The target was a small tryptophan-rich protein of the TIGR02450 family, from Gammaproteobacteria. Its site spanned helix, strand and loop residues, mixing hydrophobic side chains with acidic ones.

Target sequence: MNKINPKKLLNSKWTAVTPINKEKHFIISKMQFDEEGIVVVDCCIEAVMSKRAMTINWLDLKDESHWLQGWK

Starting antibody Fv: VH: QVQLVQSGAEVKKPGASVKVSCKAFGYISDTDSIHWVRQAPGQGLEWVGWINGLLGTPNYAQKFQGRVTMTRDTSISTAYMELSRLRSDDTAVYYCARALAKRSYIDIWGQGTMVTVSS VL: DIQMTQSPSSVSASVGDRVTIACRASESIEYLLNWYQQRPGKAPQLLIYAASRLHSGVPSRFSGSGSGTDFTLTINSLQPEDFATYYCQQLYKFPYTFGGGTKLEIK

Predicted structure:
Amino acid sequence: MNKINPKKLLNSKWTAVTPINKEKHFIISKMQFDEEGIVVVDCCIEAVMSKRAMTINWLDLKDESHWLQGWK
Amino acid sequence: QVQLVQSGAEVKKPGASVKVSCKAFGYISDTDSIHWVRQAPGQGLEWVGWINGLLGTPNYAQKFQGRVTMTRDTSISTAYMELSRLRSDDTAVYYCARALAKRSYIDIWGQGTMVTVSS
Amino acid sequence: DIQMTQSPSSVSASVGDRVTIACRASESIEYLLNWYQQRPGKAPQLLIYAASRLHSGVPSRFSGSGSGTDFTLTINSLQPEDFATYYCQQLYKFPYTFGGGTKLEIK
Repeated sequence: MNKINPKKLLNSKWTAVTPINKEKHFIISKMQFDEEGIVVVDCCIEAVMSKRAMTINWLDLKDESHWLQGWK
Repeated sequence: QVQLVQSGAEVKKPGASVKVSCKAFGYISDTDSIHWVRQAPGQGLEWVGWINGLLGTPNYAQKFQGRVTMTRDTSISTAYMELSRLRSDDTAVYYCARALAKRSYIDIWGQGTMVTVSS
Repeated sequence: DIQMTQSPSSVSASVGDRVTIACRASESIEYLLNWYQQRPGKAPQLLIYAASRLHSGVPSRFSGSGSGTDFTLTINSLQPEDFATYYCQQLYKFPYTFGGGTKLEIK
């Protein structure tokens, strides 16, 4: 399981273990927290190749079977 | 209004397979995830696995690894769970549930599908 | 796997009472805990996410607290519709395990 601090996710680099549509490398392009600055209320990931951005559940990044930290 | 509607109850013999469908009505994002949770009669909730909305790939609880397959067909907004080599202790209500991509919680549950495995 | 231990397994209470339900994780799950209510014969429904955040439409008599390993669901001034089974679930790491449940019964 990937260890993640959501306060450090913005601009972090990620690799999809099983790429779809040739989208292998990603960057976290947006993070929003609640008013208290604790709970994540929005997380966007952007494919490097296509610039396609999409909203994800940041907890998905904990899954090592799907995501690797860094560009590998 | 988002609603998850599951296929009907199934009665199966040991060794058979069952495939439960979960159709979403209303708006659901392609990046929303679908979880599957079961509940044996009189028992608590047990997480079976999920299928990731973004990558379309599943993750299963170890207990079900090798016997369960989770898929989705985004063209008809439907997720599927297939459980093979059924045994009597697989008798349970099987729920699908949507997890919003934006948020870290499961908010919408299907009505459940009773699967009964008996000789 | 992270084990989630709920206590008590059942509780009898009267309308108007205050009830607390505990959930303990076998290792830190930070704030990544949900609470669900399940009425007999129905699917579970989300009450609380991220340990303490009320889901839309949930009455303010429900509250959640805790972080790390120890969490509490509190129901102030019980109503007849609150007699149900309550489950916690951790969302920290796979498999996303549930507690064993707490059945709340009318006294």

Numbering runs sequentially along each chain. Binder residues are marked heavy or light, and unmarked residues belong to the target. Initially, heavy CDR-H2 faced M54, I56 and the region from D60 to W67, heavy CDR-H3 lay between T55 and L59, and the light chain's contacts included M1, D34, I38 and V39. Every structure and binding effect here came from computation, not experiment. Each trial altered the baseline, the best design so far.

Trial 1 combined heavy L54->V, light L91->I and light F94->L, and was predicted to perform on par with the baseline. The shorter valine kept I56 and W67 but let go of M54, while the isoleucine settled against L59 and the leucine stayed on D63. Light Y31 lost its hydrogen bond to I38. Gains and losses may have cancelled, and the substitutions were not kept.

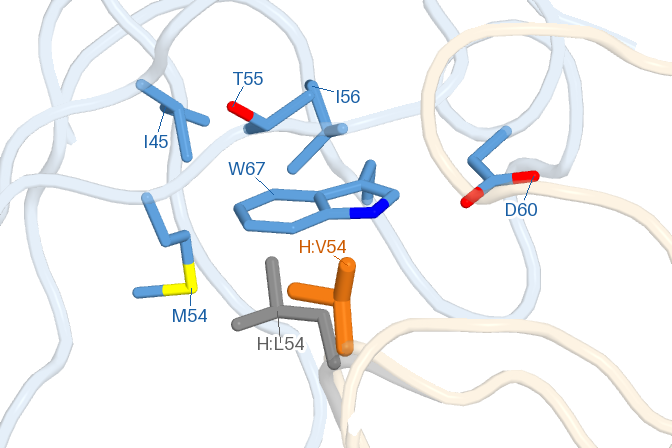
Heavy L54->V near M54, I56 and W67, with the old side chain gray, the new one orange and target residues blue. Dashes in these pictures mark polar contacts in a single prediction; only those that persist from model to model count as bonds in the text.

With heavy N52->S and light R53->K in trial 2, predicted affinity held about level. Serine gave up the asparagine's hydrogen bond to D60, whereas lysine kept the salt bridge to D34 and added another to E36. Either positive side chain appeared to suit this acidic loop. The baseline was unchanged.

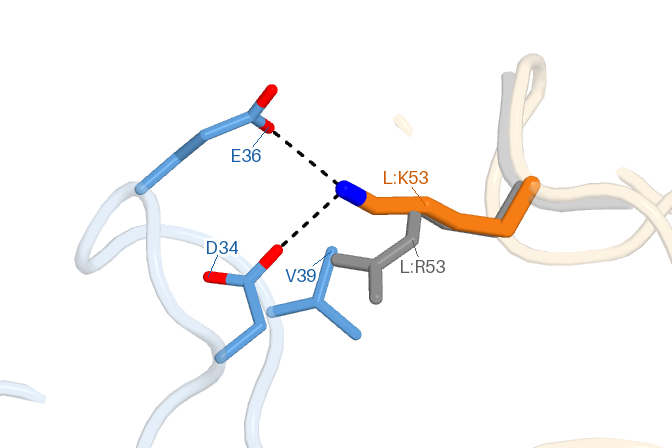
Light R53->K with D34, E36 and V39.

Trial 3 paired heavy I34->T with heavy R103->P, and modelled affinity rose far above the baseline. Before and after, heavy 34 made no lasting target contact and heavy 103 only grazed V41. Elsewhere, heavy S33 gained a hydrogen bond to D60, and heavy W50 bonded to and packed against D63. Heavy T31 left M54, heavy S104 left L59, and heavy A101 lost its backbone bond to N57. Proline restricts backbone motion, so a change in loop shape is plausible, but neither substitution was tested alone. Both entered the baseline.

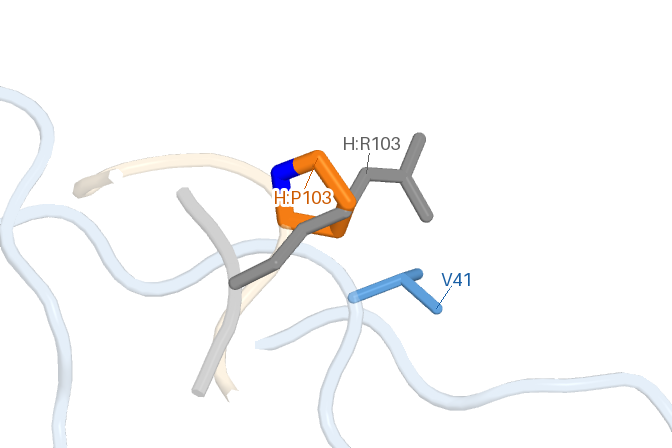
Heavy R103->P beside V41.

Trial 4 made heavy N52->S, heavy T57->S and heavy P58->K, and per the model, binding moved downward. All three original residues had hydrogen-bonded to H66, and none of their replacements did. Heavy W50 also lost its hold on D63 and H66. The imidazole of H66 can both donate and accept hydrogen bonds, and dismantling the network around it was the likely cost.

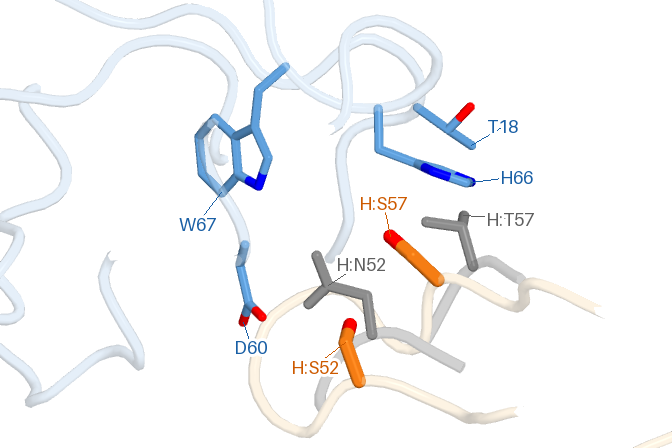
Heavy T57->S and heavy N52->S with T18, D60, H66 and W67.

In trial 5, the variant with heavy L54->V, light L91->R and light Y92->F was predicted to perform worse than the baseline. The valine retained M54, I56 and W67, and the phenylalanine retained M1 and the backbone bond to K62. Arginine, like the leucine before it, only brushed L59. An unpaired charge near that hydrophobic residue may have been unfavorable, but the contacts gave no clear explanation.

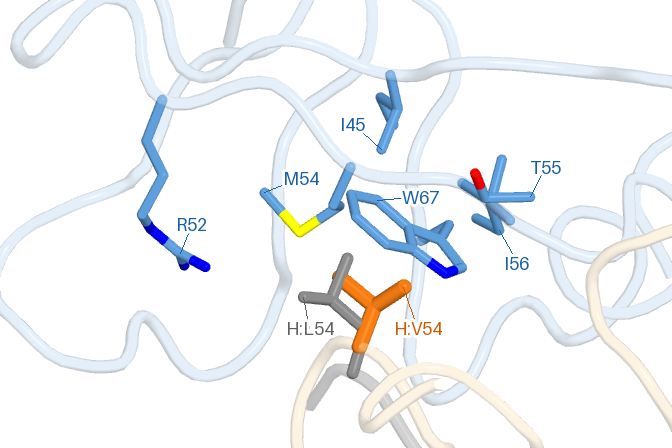
Heavy L54->V among I45, M54, I56 and W67.

As a result of heavy S104->L and light F94->P in trial 6, computed affinity decreased sharply. Leucine pressed against V40, V41 and N57, where serine had made little contact. Proline largely gave up the phenylalanine's packing on D63, and the hydrogen bonds from heavy S33 to D60 and heavy W50 to D63 disappeared. Added packing in one place apparently could not offset disruption around these aspartates.

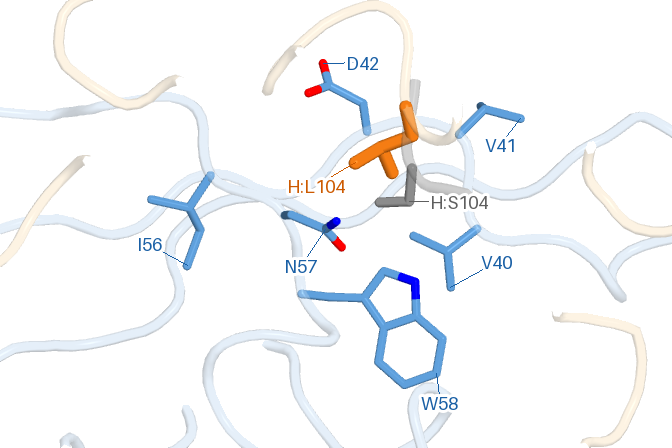
Heavy S104->L with V40, V41, N57 and W58.

Trial 7 introduced heavy G56->D, heavy K102->W and heavy Y105->M, and expected affinity sank far below the baseline. The variant could not be placed reliably on the target, so its contacts were unknown. In the baseline, the glycine had skimmed I20, the lysine had paired with D42, and the tyrosine had covered V39, V40, W58 and L59, hydrogen-bonding to V40 and W58. Removing both the charge and the aromatic ring plausibly undermined the binding mode.

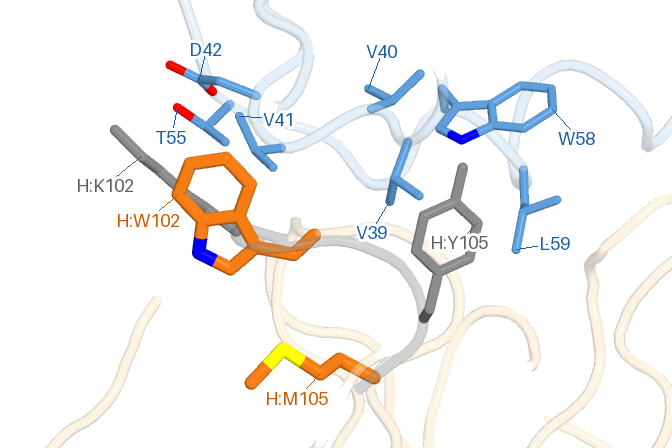
Heavy K102->W and heavy Y105->M with V40, D42, T55 and W58.

After heavy P58->A, heavy A101->L and light Y49->F in trial 8, modelled binding moved steeply downward. Each position kept its partners: H66 for heavy 58, T55 and I56 for heavy 101, and a faint touch of V39 for light 49. Some packing appeared elsewhere, but heavy L54 left I56, and the backbone bonds from heavy T57 to H66 and heavy L100 to N57 broke. A bulkier leucine or the loss of proline's rigidity may have displaced these neighbors.

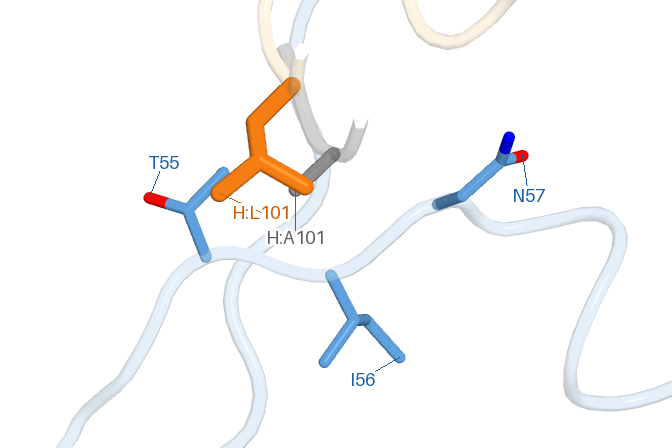
Heavy A101->L beside T55, I56 and N57.

The trial 9 variant, heavy L54->Q with light F94->R, performed far worse than the baseline in the prediction. Glutamine brought a polar amide against M54 and I56 and lost W67, probably a poor match for that hydrophobic patch. Arginine formed a salt bridge with D63, but heavy N59 lost its contacts with the same aspartate. A new charge pair can come at the expense of an existing partner.

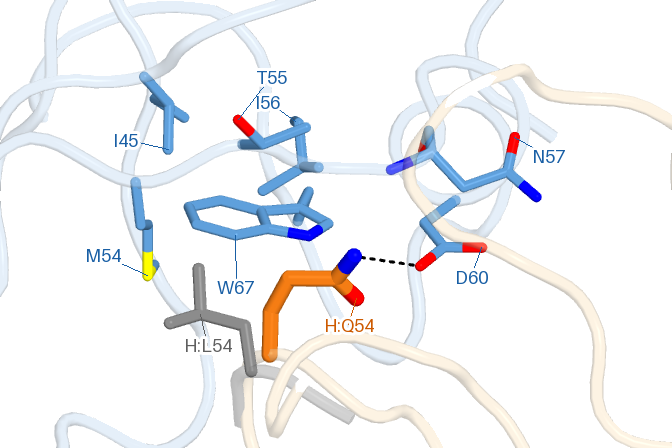
Heavy L54->Q with M54, I56 and W67.

With heavy K102->R and light Y31->G in trial 10, predicted affinity decreased greatly. Arginine preserved the salt bridge to D42, but lost the packing on T55 and approached the positively charged K30. Glycine gave up the tyrosine's packing and hydrogen bond at I38. Charge repulsion and a more flexible light-chain loop were both possible causes.

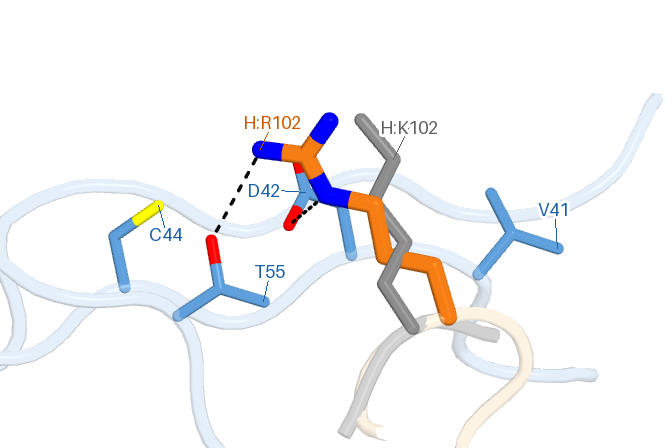
Heavy K102->R with V41, D42, C44 and T55.

Trial 11 combined heavy S104->A with light Y49->V, and computed affinity fell well below the baseline, by a large margin. Alanine skimmed V40, N57 and W58 just as serine had, and valine lost only a marginal contact with V39. Such small contact changes did not explain the result.

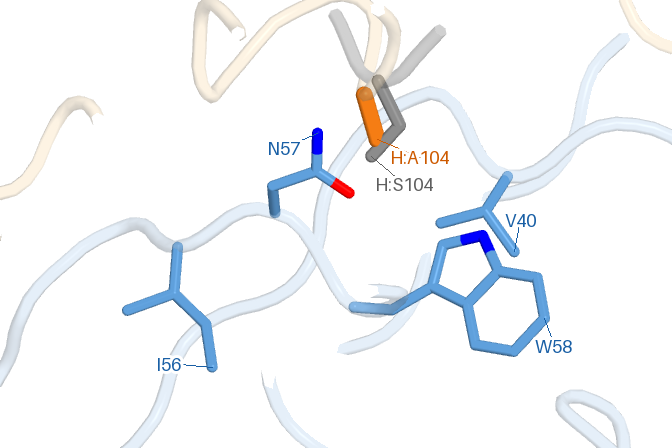
Heavy S104->A near V40, N57 and W58.

Trial 12 made heavy L54->K and heavy P103->I, and per the model, binding moved far downward. No dependable complex emerged. The leucine had rested on M54, I56 and W67, where a charge would be costly to bury. The proline had scarcely met V41, but replacing it may have relaxed CDR-H3.

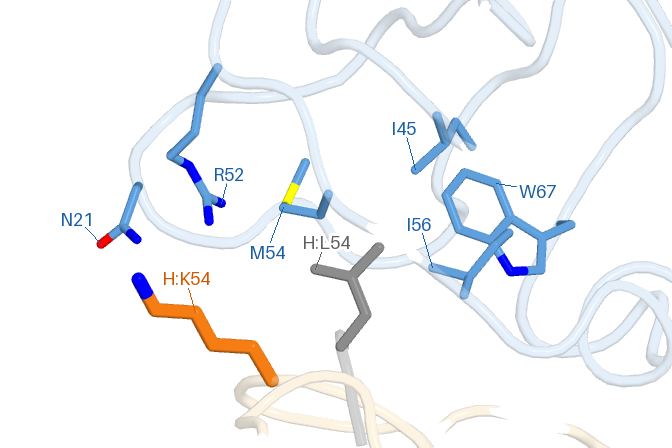
Heavy L54->K, laid onto the baseline's pose, near R52, M54, I56 and W67.

In trial 13, heavy T31->S with light Y31->I was predicted to perform about as well as the baseline. Serine, which also carries a hydroxyl, preserved the bond to the T55 backbone. Isoleucine lost the tyrosine's hydrogen bond and most of its contact with I38, suggesting that these were dispensable. Contacts elsewhere with I56, L59 and K62 also lapsed, and the substitutions were not kept.

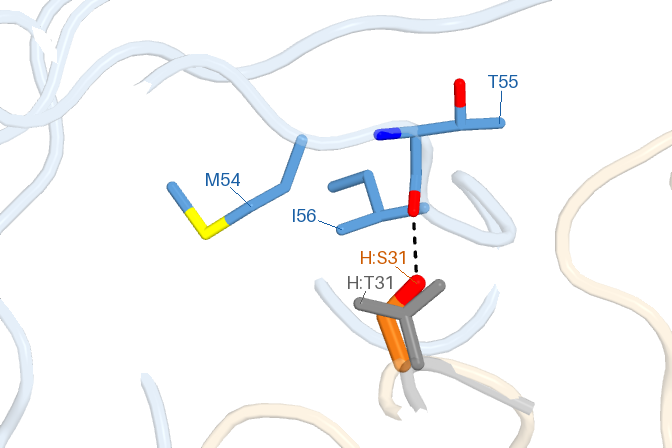
Heavy T31->S beside M54, T55 and I56.

As a result of heavy S29->Y, light A50->I and light K93->G in trial 14, predicted affinity increased. The tyrosine reached T55 from a position that had made no steady contact. Isoleucine lightly touched I38 as well as V39, and glycine nearly withdrew from M1. Light Y31 released I38, and light L32 released W58. The new aromatic packing may have helped, although its share could not be separated. All three substitutions entered the baseline.

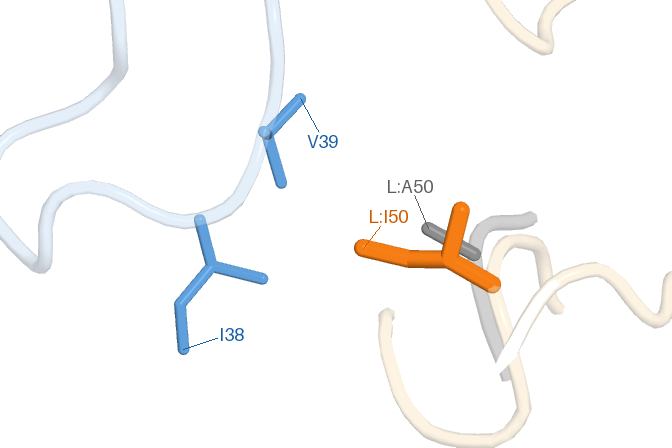
Light A50->I beside I38 and V39.

Trial 15 introduced heavy N59->F, heavy K102->R and heavy Y105->H, and expected affinity sank far below the baseline. Phenylalanine could not replace the asparagine's hydrogen bond to D63, and the bonds from heavy W50 to D63 and heavy N52 to H66 went too. The smaller histidine held W58 and L59 but no longer covered V39 and V40. Arginine retained D42 and T55 and added V41, so the contacts pointed more toward the other two substitutions.

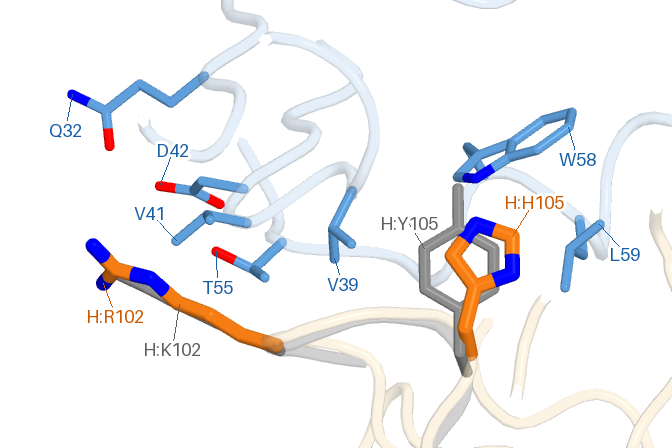
Heavy Y105->H and heavy K102->R with V39, D42, T55, W58 and L59.

After heavy I106->R and light F94->Y in trial 16, modelled binding moved downward. Tyrosine lay on D63 as phenylalanine had, and arginine just reached V39 from a position previously out of contact. Around them, heavy S104 lost its backbone bond with V40, light Y49 left V39, and light L91 left L59. The long, charged arginine may have disturbed the fit of both chains over this hydrophobic surface.

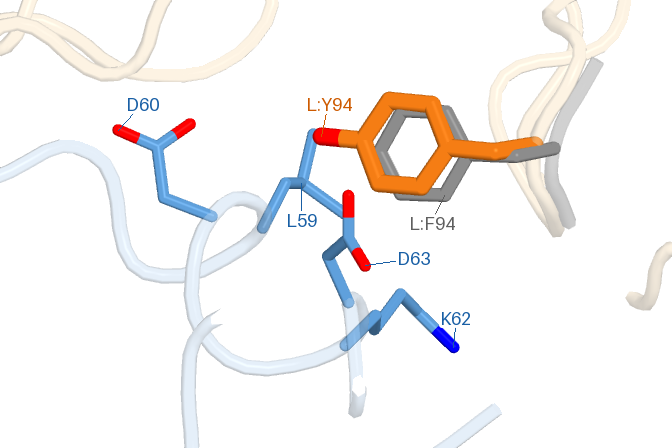
Light F94->Y with L59, D60, K62 and D63.

In trial 17, heavy L54->V with heavy Y105->F was predicted to perform worse than the baseline. Valine kept the leucine's partners. Phenylalanine stayed on W58 and L59 but lost the hydrogen bond to W58 and the packing on V39 and V40, while light L32 left L59 and light R53 left V39. The tyrosine hydroxyl probably helped position the ring, though the valine may also have contributed.

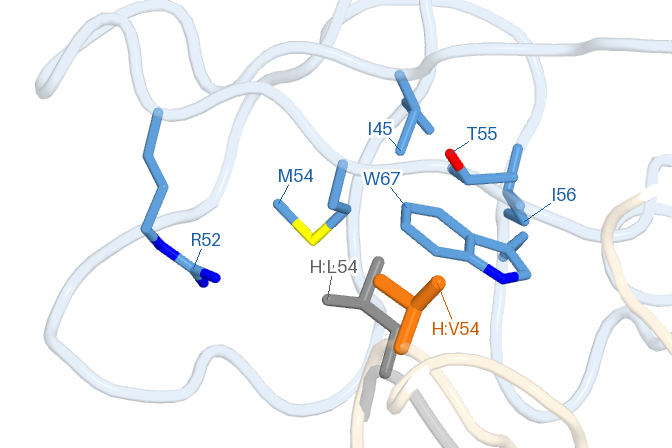
Heavy L54->V with I45, M54, I56 and W67.

The best design overall came from trial 14 and was predicted to bind far better than the start. It carried heavy S29->Y, heavy I34->T, heavy R103->P, light A50->I and light K93->G.

Final sequence: VH: QVQLVQSGAEVKKPGASVKVSCKAFGYIYDTDSTHWVRQAPGQGLEWVGWINGLLGTPNYAQKFQGRVTMTRDTSISTAYMELSRLRSDDTAVYYCARALAKPSYIDIWGQGTMVTVSS VL: DIQMTQSPSSVSASVGDRVTIACRASESIEYLLNWYQQRPGKAPQLLIYIASRLHSGVPSRFSGSGSGTDFTLTINSLQPEDFATYYCQQLYGFPYTFGGGTKLEIK

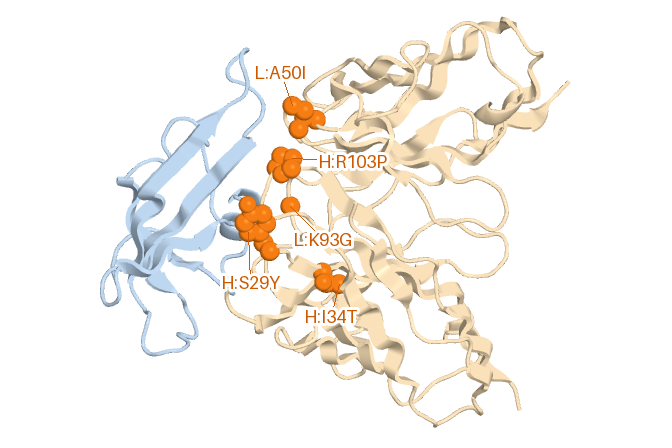
The final complex, with the target pale blue, the binder pale orange and side chains that differ from the start as orange spheres.

Because substitutions always came in groups, preferences at single positions remain inferences. The predictions favored an interface carried mainly by the heavy chain, with tyrosine at heavy 105 covering V39, V40, W58 and L59, and a hydrophobic residue, preferably leucine, at heavy 54 against M54, I56 and W67. The acidic edge suited lysine at heavy 102 opposite D42, and arginine or lysine at light 53 opposite D34 and E36. D60, D63 and H66 called for hydrogen-bond partners, supplied by heavy S33, heavy W50, heavy N52, heavy T57 and heavy N59.

The predictions also favored threonine at heavy 34 together with proline at heavy 103, and tyrosine at heavy 29 together with isoleucine at light 50 and glycine at light 93. They disfavored variants that made heavy 54 polar or charged, enlarged heavy A101, replaced heavy K102, heavy S104 or heavy Y105, or put arginine at light 91, light 94 or heavy 106. Extra packing or a new salt bridge did not improve predicted binding when the hydrogen bonds around D63 or H66 were lost in exchange.